Q: How can a nanobody grip a site that mixes exposed hydrophobic side chains, charged residues and bare backbone? The target is an OmpA-like domain-containing protein from Acetobacter.

Target sequence: MAFHFVPQSDQLSSGQEGELDKIVRKRPNGPLVIRGFGDAASLSAQDQSDAVRLGLLRAKRLASELSKRGVPAPTITVRSDAFGTGAKVIVP

Starting nanobody: QVQLQESGGGLVQAGGSLRLSCAASGRTSSLKAMGWFRQAPGKEREFVAAVKWEDGSTYYADSVKGRFTISRDNAKNTVFLQMNSLKPEDTAVYYCAGVSYLYGADTVIPTIYWGKGTQVTVSS

Backbone model:
Amino acid sequence: MAFHFVPQSDQLSSGQEGELDKIVRKRPNGPLVIRGFGDAASLSAQDQSDAVRLGLLRAKRLASELSKRGVPAPTITVRSDAFGTGAKVIVP
Amino acid sequence: QVQLQESGGGLVQAGGSLRLSCAASGRTSSLKAMGWFRQAPGKEREFVAAVKWEDGSTYYADSVKGRFTISRDNAKNTVFLQMNSLKPEDTAVYYCAGVSYLYGADTVIPTIYWGKGTQVTVSS
Repeated sequence: MAFHFVPQSDQLSSGQEGELDKIVRKRPNGPLVIRGFGDAASLSAQDQSDAVRLGLLRAKRLASELSKRGVPAPTITVRSDAFGTGAKVIVP
Repeated sequence: QVQLQESGGGLVQAGGSLRLSCAASGRTSSLKAMGWFRQAPGKEREFVAAVKWEDGSTYYADSVKGRFTISRDNAKNTVFLQMNSLKPEDTAVYYCAGVSYLYGADTVIPTIYWGKGTQVTVSS
């Protein structure tokens, strides 16, 4: 399930609470994998470093929102990729 | 780790075309993206193009958009750079690059692999 963020930010765009609720209903106890993407535009070292950091922050934001809804934190794995936008929650 | 081998460089007239290839070997399952940089004499190395391995999304420097096309062959761990409408200012050594990520507890560190480069010379 894909999630959207404010550009260049780890702030979730509004109106995605229903999508979070669907995940919790399907997988209240995990396991879940969250992939955050960091809006990279190039392979330059600076862009890659900045983007993987943003991707990780986005994944952690979603992990926090799911933990607030009762998904156990140890059952959530976060990953980051520099290229791409937003984040995805994946059921293994 | 990962070794990158470029081919396809050479001499071409302005307005012409070349196709560069880069084959990856070694621990290629760790690669998340591949692409190209170039370095003209007396200039810093600059980004040209990249392709994301998972979904094939492409990224280009503004100076090459509409003229260059990056593509891939996942089965052979190879990327290609089709260079059309070449200009003398495209003259450079072209380097293949690949990236993987190292995950720590609270960190992600990109590792960039480089090829040895292939010369492209565009004459007027």

A: It has to cover the hydrophobic parts while giving any buried polar group a partner. All structures and binding outcomes here are computed rather than measured. Numbering is sequential along each chain. Edits are to the binder, and the template is the best design so far.

Q: Is there any binding benefit from V108Y, in CDR3?

A: None; it's a large predicted liability. Valine rests against V52 and L56 on a target helix. With tyrosine, no reliable complex emerges, perhaps because the ring is too bulky.

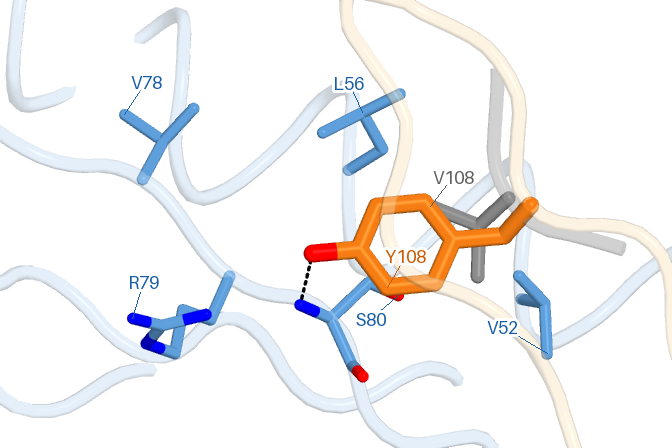
V108Y near target V52 and L56, with the old side chain gray, the new one orange and target residues blue. Here and below, any dashes link polar atoms that lie close in one sampled model; the text goes by what most predictions agree on, which may be fewer bonds.

Q: Would D106N, also in CDR3, outcompete the template?

A: Plausibly not; they look evenly matched in the prediction. Aspartate forms a salt bridge with target K60, which neutral asparagine only grazes. That bridge seems dispensable, but the template stays.

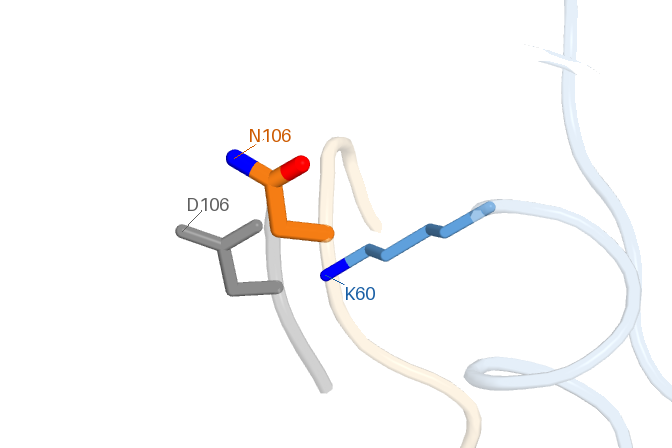
D106N beside target K60.

Q: I'm considering Y103Q, in CDR3. Does it bind better or worse?

A: Better; predicted binding improves. Glutamine gives up tyrosine's packing against target S80 but keeps the hydrogen bond to its backbone and the contact with target R79. A slimmer polar side chain may suit this strand. Y103Q joins the template.

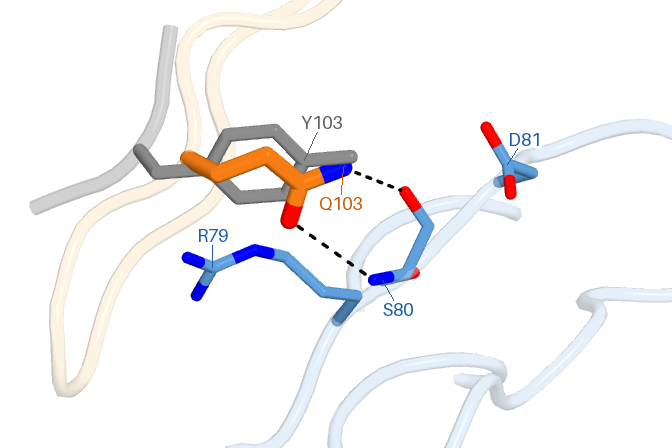
Y103Q with target R79, S80 and D81.

Q: Any benefit from E54G+D106R, in CDR2 and CDR3?

A: None; predicted binding falls sharply. Both salt bridges vanish, binder E54's to target R35 and binder D106's to target K60. Since D106N is tolerated, losing the first bridge or putting arginine near lysine may matter more, but neither edit is isolated.

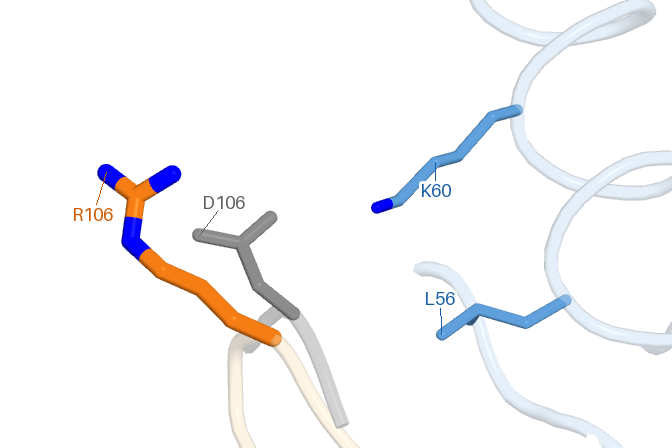
D106R near target L56 and K60.

Q: Would Y101Q, in CDR3, outcompete the template?

A: No, it is predicted to lose badly. Tyrosine hydrogen-bonds to target Q48 and lies against V52, D81 and A82. Glutamine keeps V52 and bonds to the target backbone at S80 and A82, but apparently cannot replace the ring and its link to Q48.

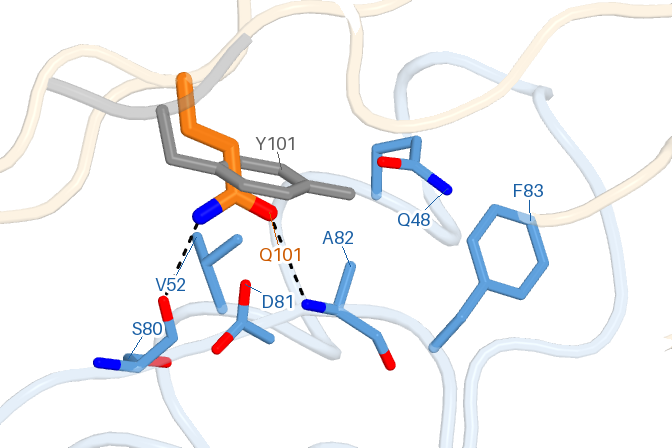
Y101Q among target Q48, V52, S80 and A82.

Q: Does Y59W+T107P, in CDR2 and CDR3, bind better or worse?

A: Much worse, as modelled. Tryptophan keeps tyrosine's contacts with target A41 and F83, while proline loses threonine's faint touch on target L56. Binder Y101 also trades its hydrogen bond to target Q48 for bonds to D81 and the A82 backbone. Either edit might be disturbing the fit.

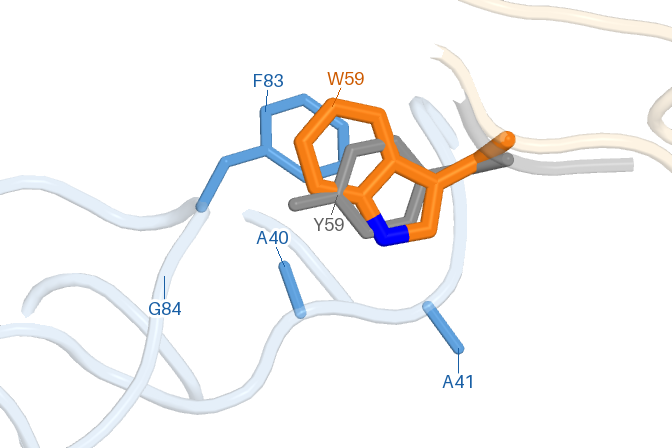
Y59W beside target A41 and F83.

Q: Any benefit from Q103N+T107S, both in CDR3?

A: None; it's a predicted liability. Asparagine retains glutamine's contacts with target R79 and the S80 backbone, and serine skims target L56 as threonine does. The contacts don't explain the loss.

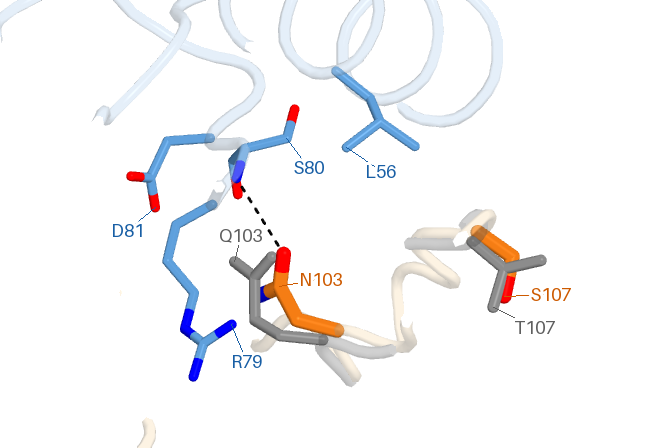
Q103N+T107S near target L56, R79 and S80.

Q: Would Y101E outcompete the template?

A: No, it is expected to lose by a wide margin, and the binder finds no dependable placement. Glutamate removes the ring from target V52 and A82 and could be repelled by target D81.

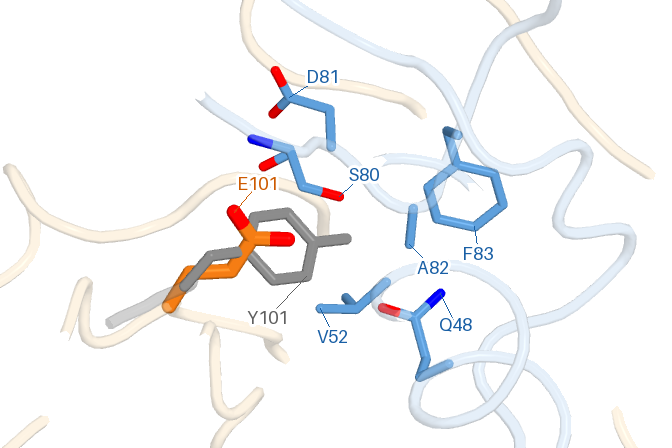
Y101E among target Q48, V52, D81 and A82.

Q: Is Y59F+Y101F worth ordering?

A: Predicted binding is far worse, with no trustworthy arrangement of the complex. Both rings remain but lose their hydroxyls. Binder Y101's hydrogen bond to target Q48 is a plausible casualty, though Y59F, at the contact with target A41 and F83, could share the blame.

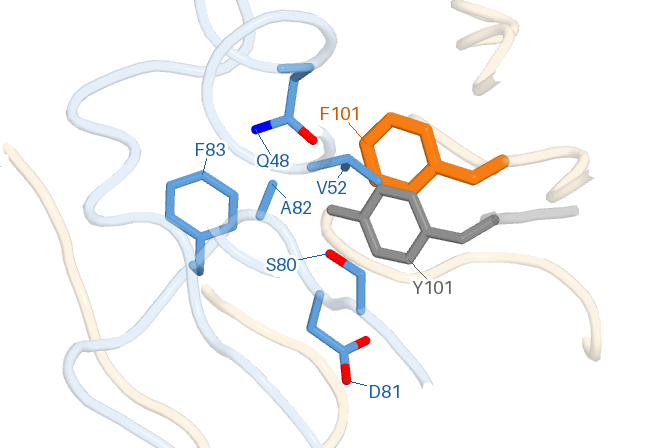
Y101F near target Q48, V52 and A82.

Q: Any benefit from A50T+V99P, in CDR2 and CDR3?

A: None; the predicted loss is large and the binding mode uncertain. Both original residues nestle against target L43. Threonine adds bulk and polarity, while proline constrains the backbone, so either could spoil that hydrophobic seat.

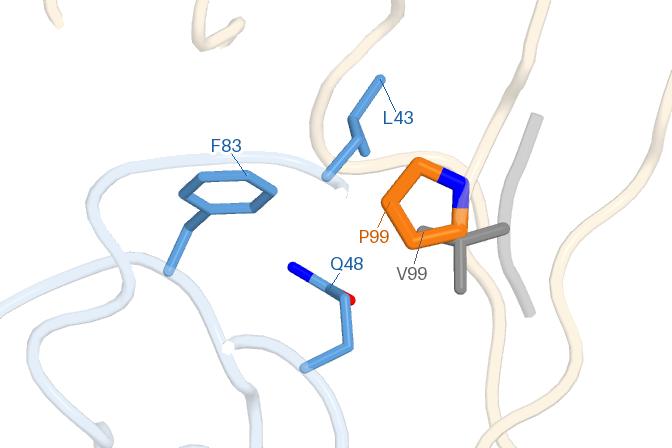
V99P near target L43, Q48 and F83.

Q: Would Q103S+G104T, in CDR3, outcompete the template?

A: No, the prediction puts it far behind. Serine loses glutamine's hold on target R79 and the S80 backbone, and threonine, like glycine, makes no lasting contact. Serine may be too short, or the loop may need glycine's flexibility.

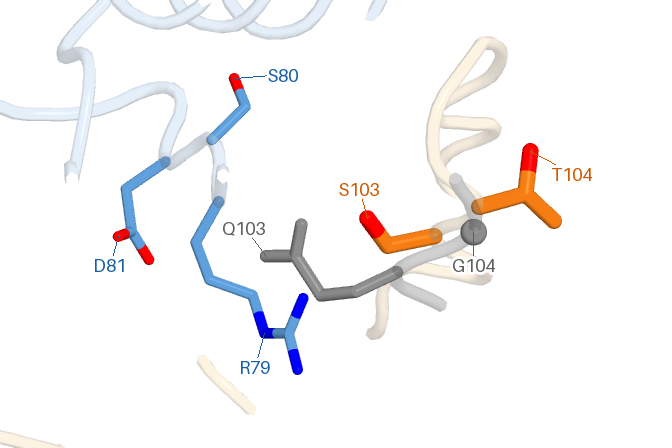
Q103S+G104T beside target R79, S80 and D81.

Q: Does T107W+I112Y, in CDR3, bind better or worse?

A: Better, by prediction. Isoleucine touches only target A45. Tyrosine keeps that contact, adds target Q48 and hydrogen-bonds to the backbone of L43, S44 and A45. Tryptophan, like threonine, merely brushes target L56. Tyrosine is the likelier contributor, though it isn't tested alone. Both edits enter the template.

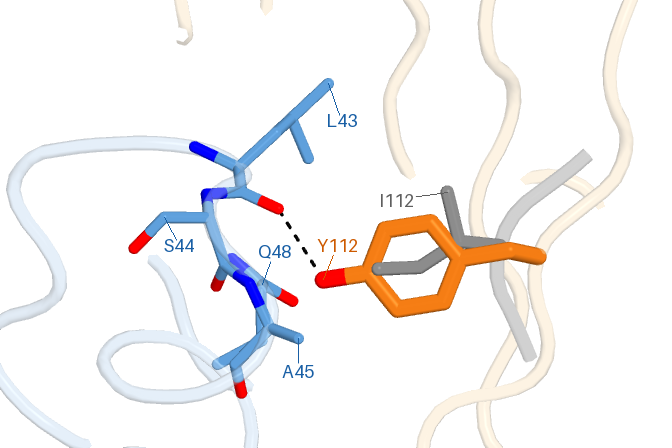
I112Y with target L43, S44, A45 and Q48.

Q: Any benefit from W53L+A105Q, in CDR2 and CDR3?

A: Yes, a predicted benefit. Neither residue at binder position 53 engages the target consistently. At 105, alanine has only glancing contacts, whereas glutamine lies along target T77 and V78 and hydrogen-bonds to the V78 backbone. That hold on the strand may explain the gain, although the edits aren't separated. Both are carried forward.

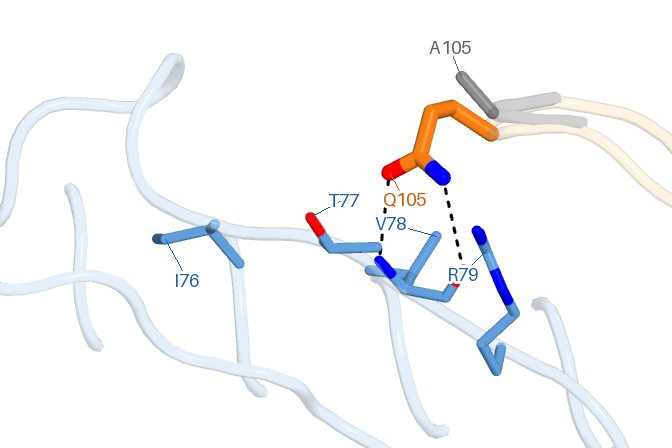
A105Q along target T77 and V78.

Q: Would E54F+V99T, in CDR2 and CDR3, outcompete the template?

A: No, it is predicted to lose heavily, without a credible docked structure. Phenylalanine cannot form glutamate's salt bridge with target R35, and threonine brings a hydroxyl to valine's hydrophobic contact with target L43. Either could be costly.

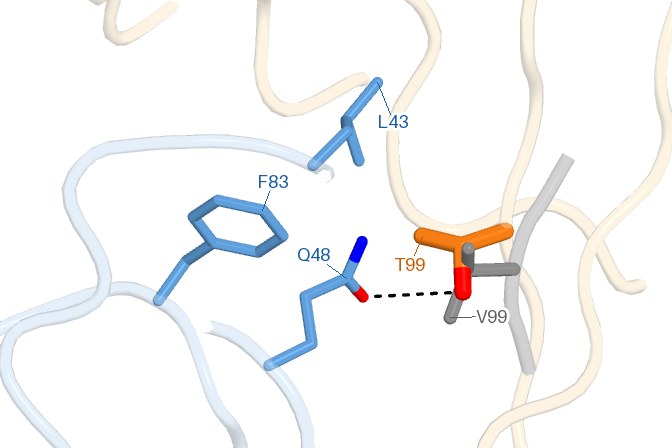
V99T near target L43, Q48 and F83.

Q: I'm weighing Y59M, in CDR2. Better or worse?

A: Worse; predicted binding drops. Methionine still meets target A41 and F83, but a flexible chain may cover them less well than tyrosine's ring. Binder E54 also ends up near the like-charged target D81.

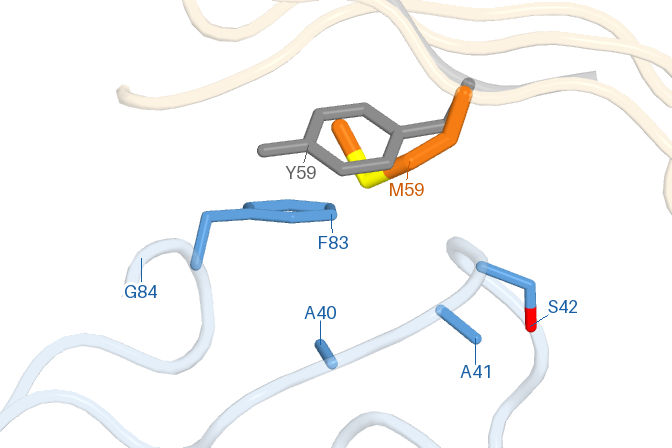
Y59M beside target A41 and F83.

Q: Any benefit from D106L+P110R, in CDR3?

A: None; it's a large predicted liability, and the complex cannot be placed with confidence. Leucine removes the salt bridge to target K60, and arginine replaces a compact proline against target Q48 and V52. The tolerated D106N casts suspicion on P110R, but leucine may carry its own cost.

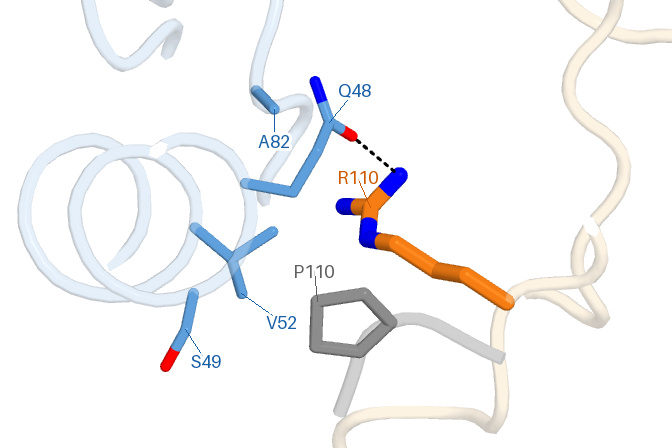
P110R near target Q48, S49 and V52.

Q: Would K52R, in CDR2, outcompete the template?

A: Plausibly not; the predictions are about level. Arginine keeps lysine's packing and backbone hydrogen bond with target F83 and adds a salt bridge to target D81. It also nears target R35, while binder E54 nears target D81, and these like charges may cancel the gain. The template stays.

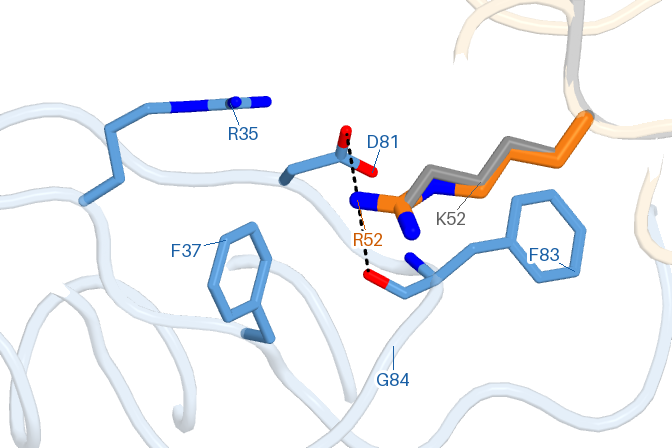
K52R among target R35, D81 and F83.

Q: Which design is best overall?

A: The one carrying W53L+Y103Q+A105Q+T107W+I112Y. It is predicted to bind far better than the start, with a confidently modelled interface.

Final sequence: QVQLQESGGGLVQAGGSLRLSCAASGRTSSLKAMGWFRQAPGKEREFVAAVKLEDGSTYYADSVKGRFTISRDNAKNTVFLQMNSLKPEDTAVYYCAGVSYLQGQDWVIPTYYWGKGTQVTVSS

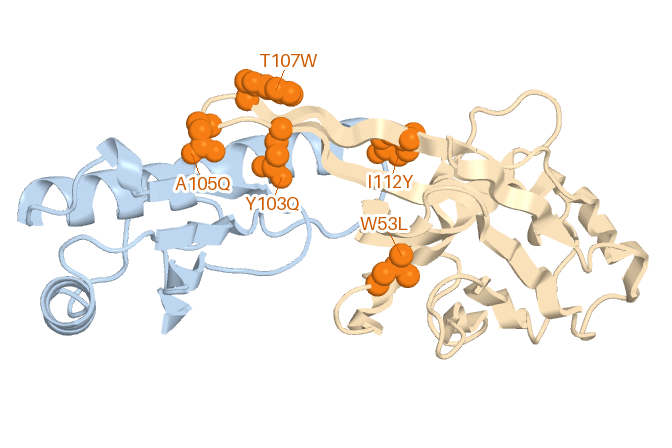
The whole final complex, with the target pale blue, the binder pale orange and side chains that differ from the start as orange spheres.

Q: What does this target want from a binder?

A: The predictions favor hydrophobic cover for target L43, from binder F37, F47, A50 and V99, and for target F83, from binder A33, K52 and Y59. Against the target helix they favor compact binder V108 and P110, alongside tyrosine at 101, which every tested replacement fails to match.

They also favor polar contacts with exposed target backbone: glutamines at binder 103 and 105 along the strand, and tyrosine at 112 by target L43 to A45. Binder E54 looks worth keeping opposite target R35, while position 106 tolerates asparagine and 52 tolerates arginine.

They argue against a large ring at binder 108 and methionine at 59. Less certainly, because the edits come in pairs, they discourage disturbing the seat for target L43, shortening binder Q103 or putting arginine at 106 or 110.